A leucine on a loop of LolB, an outer-membrane lipoprotein from Burkholderiales, marked one side of the site addressed by this 75-residue minibinder.

Target sequence: MACVSLIQRLALHSLAAIAVCTGVGCAQYSGLQAKPSVDGAERWQGRIAVLVESSPKQAFSANFDLQGNSQNGQMELSTTLGTTLAQLRWSTQEAQLEAGGTTRTFPSLRELTLAAMGAELPLDALLQWLRGVPASSEGWQSDLREFESGRLNAQRLKPEPRVDLKIIMDR

Starting binder: MKKLIKESEKPFKHNGRKISRLTLELEDGSIWYLYRLIDDDDDYEFELYNASDSKGNYLPQSFPSVEDFLEYLNA

This is the structural model for those sequences.
């Protein structure tokens, strides 16, 4: 008689366990999605210039409008008169360039910036420099001494050829 | 070889910025426009020309000078 009673109690606890699993799943989901990491999508606007000191030299300059971070963002490049030259978009999965009426996909931000501006730029370091933070990137030296006036310079010294980068931010 | 026949400059304002437009007429009759910022508040040594053809199509690269632009066209 007592053994049958215990078995029935275990069966009822099995049904309750199903309900508990449902509740736990919901809590886990809520915790994972509770980061409205809103975008702290920062935005910078200004002028960018890139000079590759090859023979012959390669040069690029444009107005820029940059939003996001190194993992998800976009940048519009435009002529002095505001005509769009290129739109860059990136995520953790892909990097995309829209220019000249076509769209191209790249496996990395470095290849995207090379295609758009003529040099591989360290976008993760660049975004720190745009915040006034001296971040290291291999082969690059940054100069933030004029950051308070909205100016930043950087140079890639290795590998050759040297790349010069200048930015003037709008305020 | 594309040689420069005539060059003229016209400064103007666009969206609050001072801009220099060079108009280049080449020996083959083509017309090019080179645009550069000339804002005095811009201490930026790295001022480069954006170049467009007469139809408004811009080249993707920029040029430090008219001579660099002509070198590009003749490469």
């Amino acid at each position: 008689m007592a053994c049958v009673s215990l078995i029935q109690r275990l069966a009822l606890h099995s049904l309750a366990a199903i309900a508990v699993c449902t509740g736990v799943g919901c809590a886990q989901y809520s915790g994972l999605q509770a980061k409205p990491s809103v975008d702290g999508a920062e935005r910078w606007q200004g002028r960018i210039a890139v000079l590759v000191e090859s023979s012959p030299k390669q040069a690029f300059s444009a107005n820029f409008d940059l939003q996001g971070n190194s993992q998800n963002g976009q940048m519009e490049l435009s002529t002095t008169l505001g005509t769009t030259l290129a739109q860059l978009r990136w995520s953790t999965q892909e990097a995309q360039l829209e220019a000249g009426g076509t769209t191209r996909t790249f496996p990395s931000l470095r290849e995207l910036t090379l295609a758009a501006m003529g040099a591989e730029l360290p976008l993760d370091a660049l975004l720190q420099w745009l915040r006034g933070v001296p971040a290291s990137s291999e082969g690059w030296q940054s100069d933030l001494r004029e950051f308070e006036s909205g100016r930043l310079n950087a140079q890639r010294l290795k590998p050759e050829p040297r790349v010069d980068l200048k930015i003037i931010m709008d305020r | 070889m594309k040689k420069l026949i005539k060059e003229s400059e016209k400064p103007f304002k666009h969206n609050g910025r001072k801009i220099s437009r060079l108009t280049l007429e080449l020996e083959d009759g083509s017309i090019w426009y080179l645009y550069r910022l000339i804002d005095d508040d811009d201490d930026y040594e790295f001022e480069l020309y954006n170049a467009s053809d007469s139809k408004g199509n811009y080249l993707p690269q920029s040029f430090p000078s008219v001579e660099d632009f002509l070198e590009y066209l003749n490469a």

That leucine, Leu81, lay against the binder's Phe12, His14, Ile19 and Tyr35, while other binder residues reached across the target's strands. All structures and effects of edits were inferred from computer predictions, not measured. The parent sequence below is always the best design up to that point.

The first variant was L37D+S62L. Binder Leu37 had rested on target Arg47 and Thr80, and binder Ser62 had hydrogen-bonded to target Ala59 and Ser61. Relative to the parent sequence, the pair seemed to strongly disfavor predicted complex formation and was dropped. No reliable pose emerged. Lost packing or lost side-chain hydrogen bonding could have been responsible.

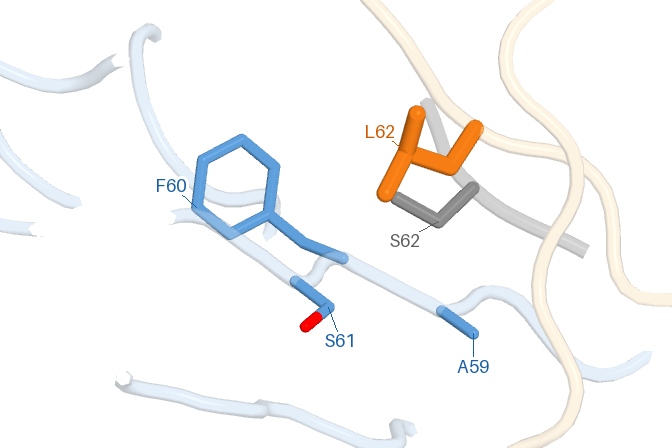
S62L, with the old side chain gray, the new one orange, and target Ala59, Phe60 and Ser61 blue. The close-ups each come from a single predicted structure, whose polar contacts are dashed; only those that persist from model to model count as bonds in the text.

D41E lengthened a binder helix aspartate that grazed target Arg151. In predicted binding, the variant was essentially unchanged, and the parent sequence stayed. Glu41 found no lasting partner, suggesting that the marginal contact mattered little.

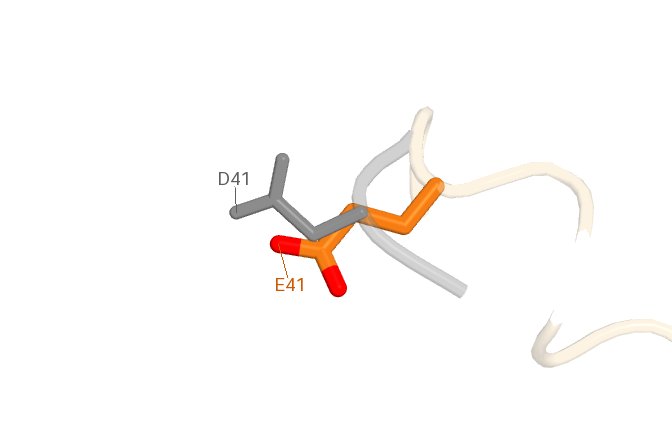
D41E, with no target residue near enough to draw.

E45D shortened the binder glutamate that formed a salt bridge with target Lys166. If it were made, the model suggested, binding would probably be untouched, so it was not kept. Asp45 preserved the bridge, which may have sufficed even as binder Tyr44 and Phe46 lost some packing.

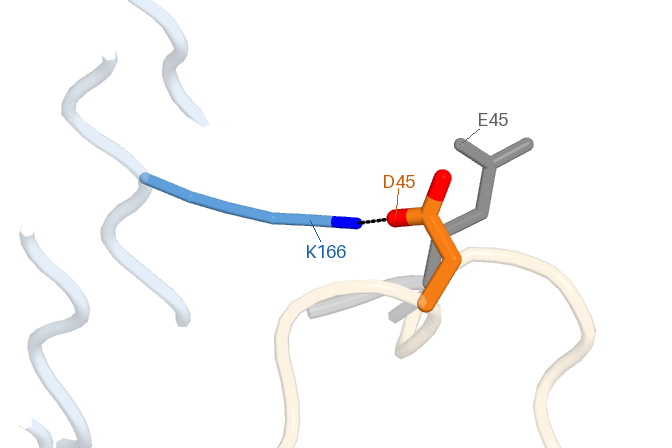
E45D beside target Lys166.

P64I replaced a binder loop proline lying on target Ala59. With it, predicted binding came out about equal to the parent sequence, and proline stayed. Ile64 only brushed target Leu51, Lys57 and Ala59, so it apparently found no pocket to fill.

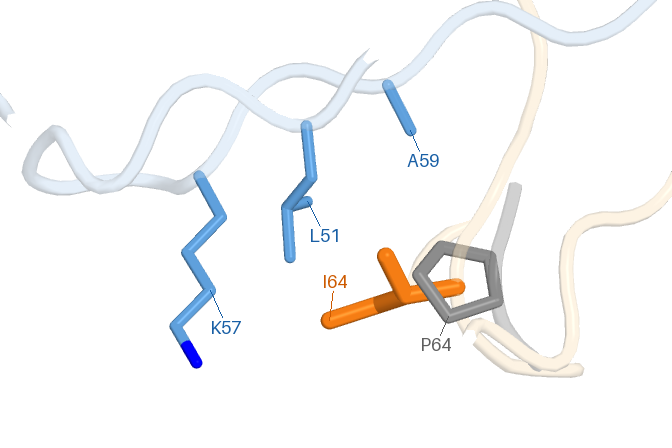
P64I with target Leu51, Lys57 and Ala59.

On a binder strand, Asn50 touched target Thr79 and hydrogen-bonded to the backbones of Ser61 and Thr80 and to Thr80's side chain. Consider N50I, which tended to worsen predicted binding and was discarded. Ile50 still met Thr79, but its hydrocarbon side chain could not supply those hydrogen bonds, the likely cost.

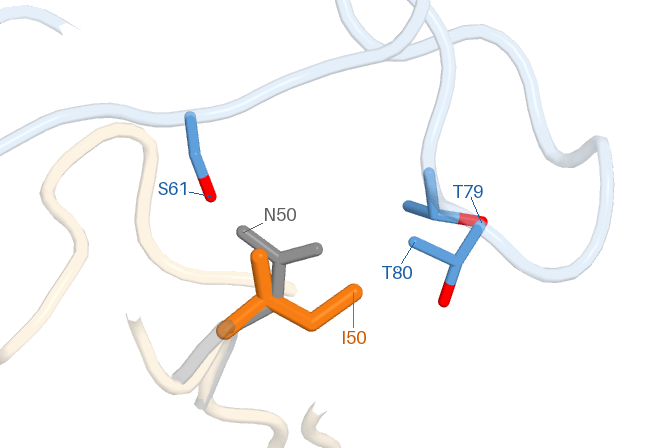
N50I near target Ser61, Thr79 and Thr80, with the old binder laid onto the new pose.

I19P+P64D altered binder Ile19, which sat against target Thr80 and Leu81, along with Pro64 over target Ala59. Relative to the parent sequence, it seemed to disfavor the modelled complex and was set aside. The binder could not be placed confidently. Proline lacks the backbone NH used in strand pairing and may have distorted the strand, though Asp64 could also have contributed.

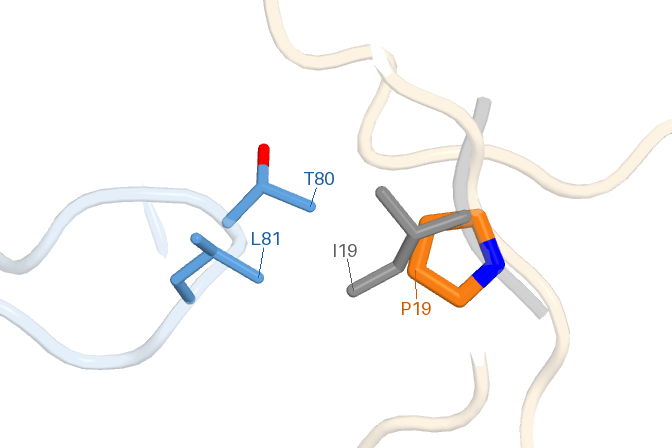
I19P near target Thr80 and Leu81, with the variant laid onto the earlier design's pose.

N50Q added a methylene to the binder amide that linked target Ser61 and Thr80. Binding-wise, the variant was predicted to be greatly improved, and it became the parent sequence. Gln50 kept the same partners, while binder Tyr58 gained contact with target Leu85. The longer reach may have allowed better hydrogen-bond geometry, but the contacts alone did not explain so large a gain.

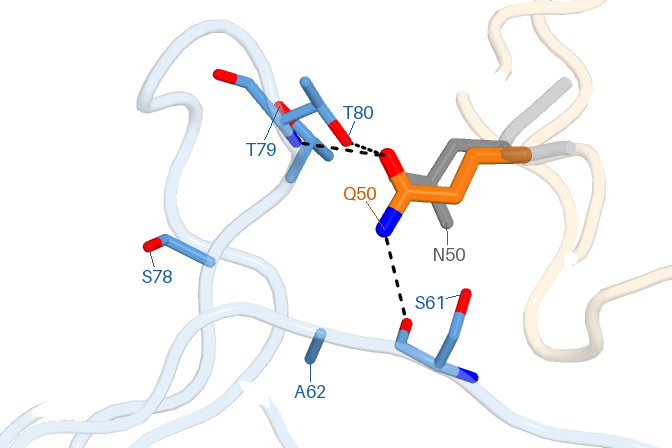
N50Q among target Ser61, Ala62, Ser78, Thr79 and Thr80.

Q50F exchanged that amide, still bonded to target Ser61 and Thr80, for an aromatic ring. If it were made, predicted binding would probably be severely compromised, so Gln50 remained. Phe50 leaned on target Thr79 and Thr80 without hydrogen bonding. As with isoleucine, packing seemed a poor substitute for satisfying the target's backbone groups.

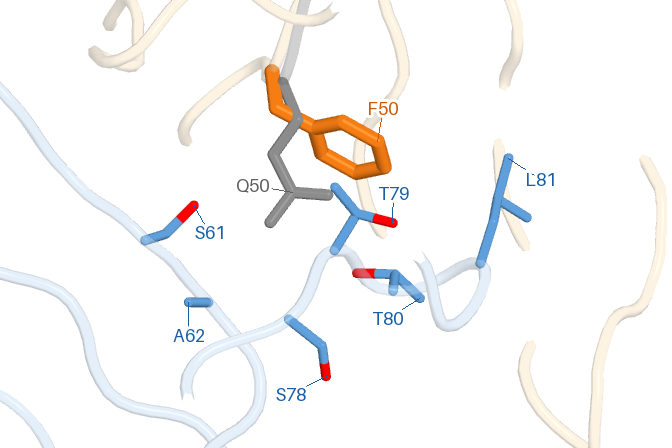
Q50F with target Ser61, Thr79, Thr80 and Leu81.

F46M+S62E changed binder Phe46, then nestled among target Ala49, Leu51, Asp164 and Lys166, and Ser62, bonded to target Ala59 and Ser61. With both edits, predicted binding came out far weaker than for the parent sequence, and neither was retained. The pose became uncertain. Methionine gave up a rigid ring and glutamate put a long charged chain in a small hydroxyl's place, and either might have been at fault.

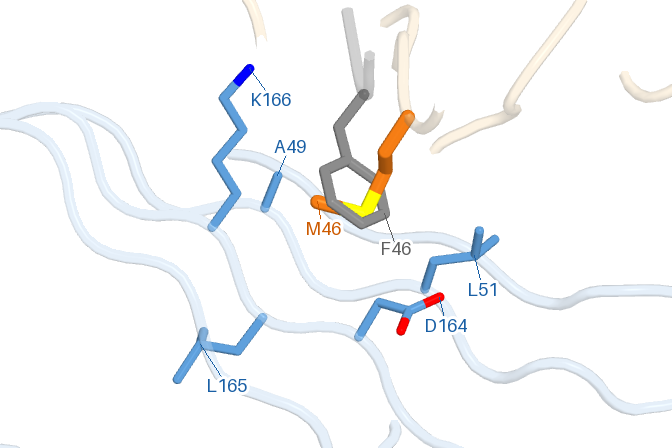
F46M with target Ala49, Leu51, Asp164 and Lys166.

Binder Arg17 sat close to the like charge of target Arg47. Consider R17W, which tended to worsen computed binding sharply and was rejected. Trp17 did pack against Arg47, but binder Tyr58 lost touch with target Thr83 and Leu85. The bulky ring may have shifted the binder, outweighing any relief from repulsion.

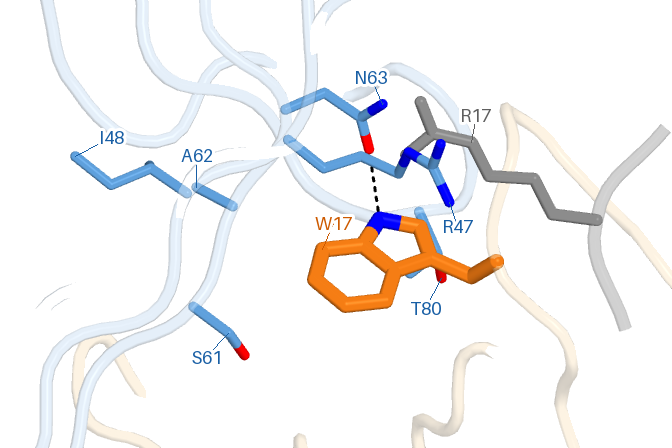
R17W near target Arg47, Asn63 and Thr80, with the old binder laid onto the new pose.

H14I removed a binder histidine that both lay against target Leu81 and hydrogen-bonded to its backbone. Relative to the parent sequence, it seemed to disfavor complex formation in the model, so His14 stayed. Ile14 kept the packing but lost the hydrogen bond, plausibly the reason, and binder Tyr58 slipped off target Thr83.

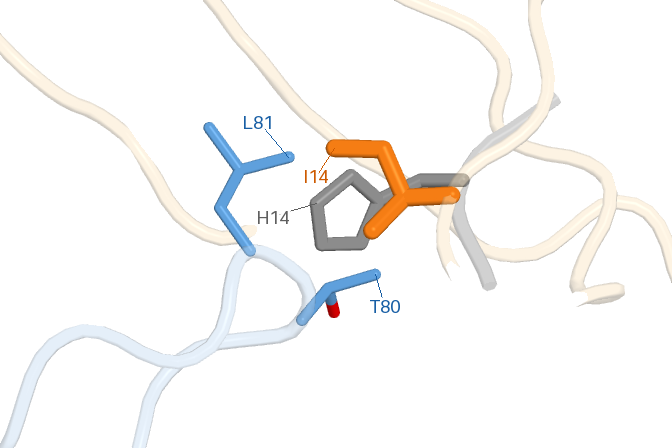
H14I beside target Thr80 and Leu81.

D41R reversed the charge of the binder aspartate skimming target Arg151. In terms of predicted binding, the variant was impaired and went no further. Arg41 just reached target Ile168 and Met169, while binder Tyr44 and Tyr58 lost some packing. A positive charge probably suited this region poorly, given the target's Arg47, Arg151 and Lys166.

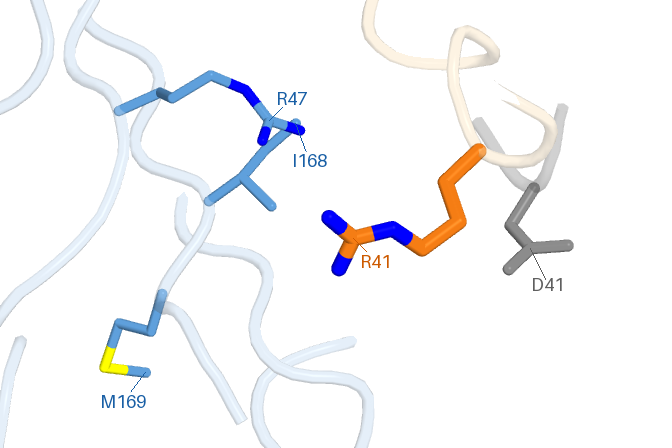
D41R with target Arg47, Ile168 and Met169.

R17K+P60L changed binder Arg17, near target Arg47, and binder Pro60, which hardly reached target Phe60. If both were made, predicted binding would probably be improved, and both entered the parent sequence. Lys17 had no persistent target contact, whereas Leu60 settled against target Phe60, Leu85 and Ala116. Reduced repulsion and added hydrophobic burial were both plausible, but neither edit was tested alone.

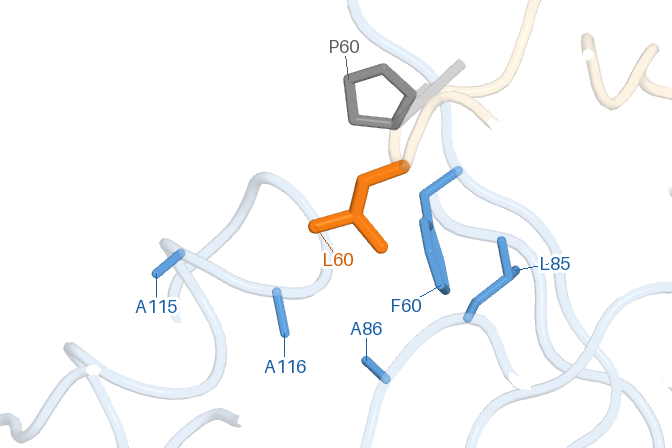
P60L with target Phe60, Leu85, Ala86, Ala115 and Ala116.

E45L took the charge off binder Glu45, which lay along target Lys166 and formed a salt bridge with it. With this edit, predicted binding came out stronger than for the parent sequence, and it was carried forward. Leu45 nestled among target Arg47, Ala49, Lys166 and Ile168. Binder Asp39 also gained a salt bridge to Arg47, and Tyr44 a hydrogen bond to the target's Leu152 backbone. Arginine and lysine have hydrocarbon stems, and covering this patch was apparently worth more than the bridge either acid had made.

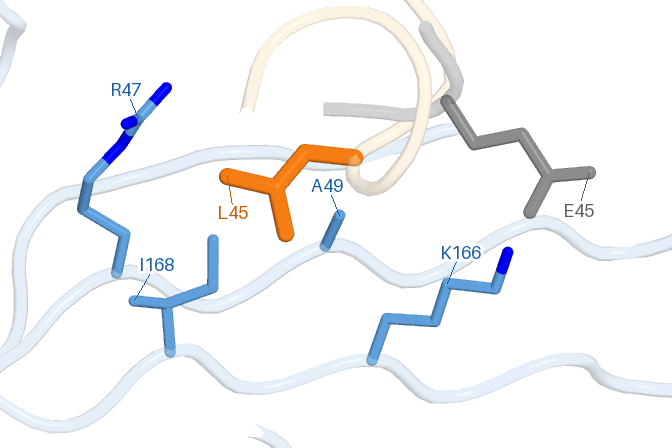
E45L among target Arg47, Ala49, Lys166 and Ile168.

Binder Phe46 still contacted target Ala49, Leu51, Asp164 and Lys166, and binder Glu71 grazed target Pro56. Consider F46L+E71W, which tended to worsen predicted binding and was not adopted. Leu46 met target Ile48, Ala49 and Ile168 instead, Trp71 found no stable partner, and binder Tyr44 lost its hold on target Arg151 and Leu152. Losing the ring may have unsettled this region, although tryptophan's share was unknown.

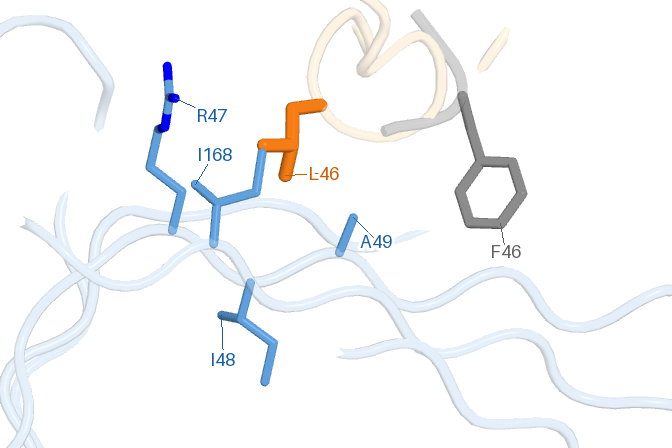
F46L near target Arg47, Ile48, Ala49 and Ile168, with the old binder laid onto the new pose.

The best design overall carried R17K+E45L+N50Q+P60L. It was predicted to bind far better than the starting binder, with a confidently modelled interface.

Final binder: MKKLIKESEKPFKHNGKKISRLTLELEDGSIWYLYRLIDDDDDYLFELYQASDSKGNYLLQSFPSVEDFLEYLNA

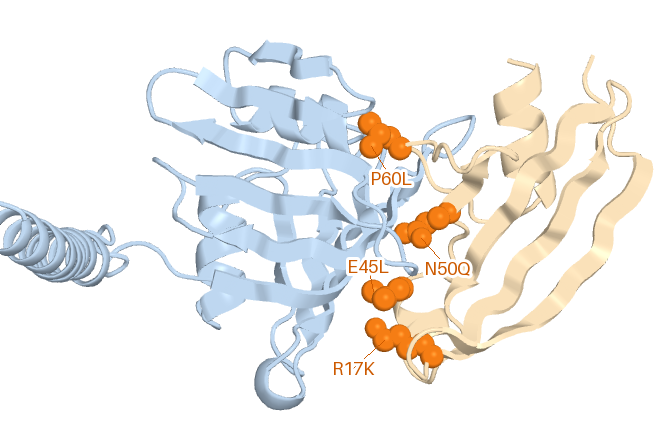
The final complex, with the target pale blue, the binder pale orange, and side chains differing from the start as orange spheres.

For this target, the predictions favored an amide at binder position 50, best as glutamine, bonding to the backbones of target Ser61 and Thr80. Around target Leu81 they favored His14's hydrogen bond, set among binder Phe12, Ile19 and Tyr35. On the target's Ala49, Lys166 and Ile168 patch they favored leucine at binder position 45, flanked by Tyr44 and Phe46, with acidic Asp39 and Asp41 facing the nearby target arginines. Leu60 against target Leu85 and Lys17 were supported only as a pair. Binder Leu37, Ile19, Phe46 and Ser62 looked worth keeping, though each was changed only alongside another edit.

The predictions argued against hydrophobic replacements for the hydrogen-bonding residues at binder positions 14 and 50, tryptophan at 17 and arginine at 41.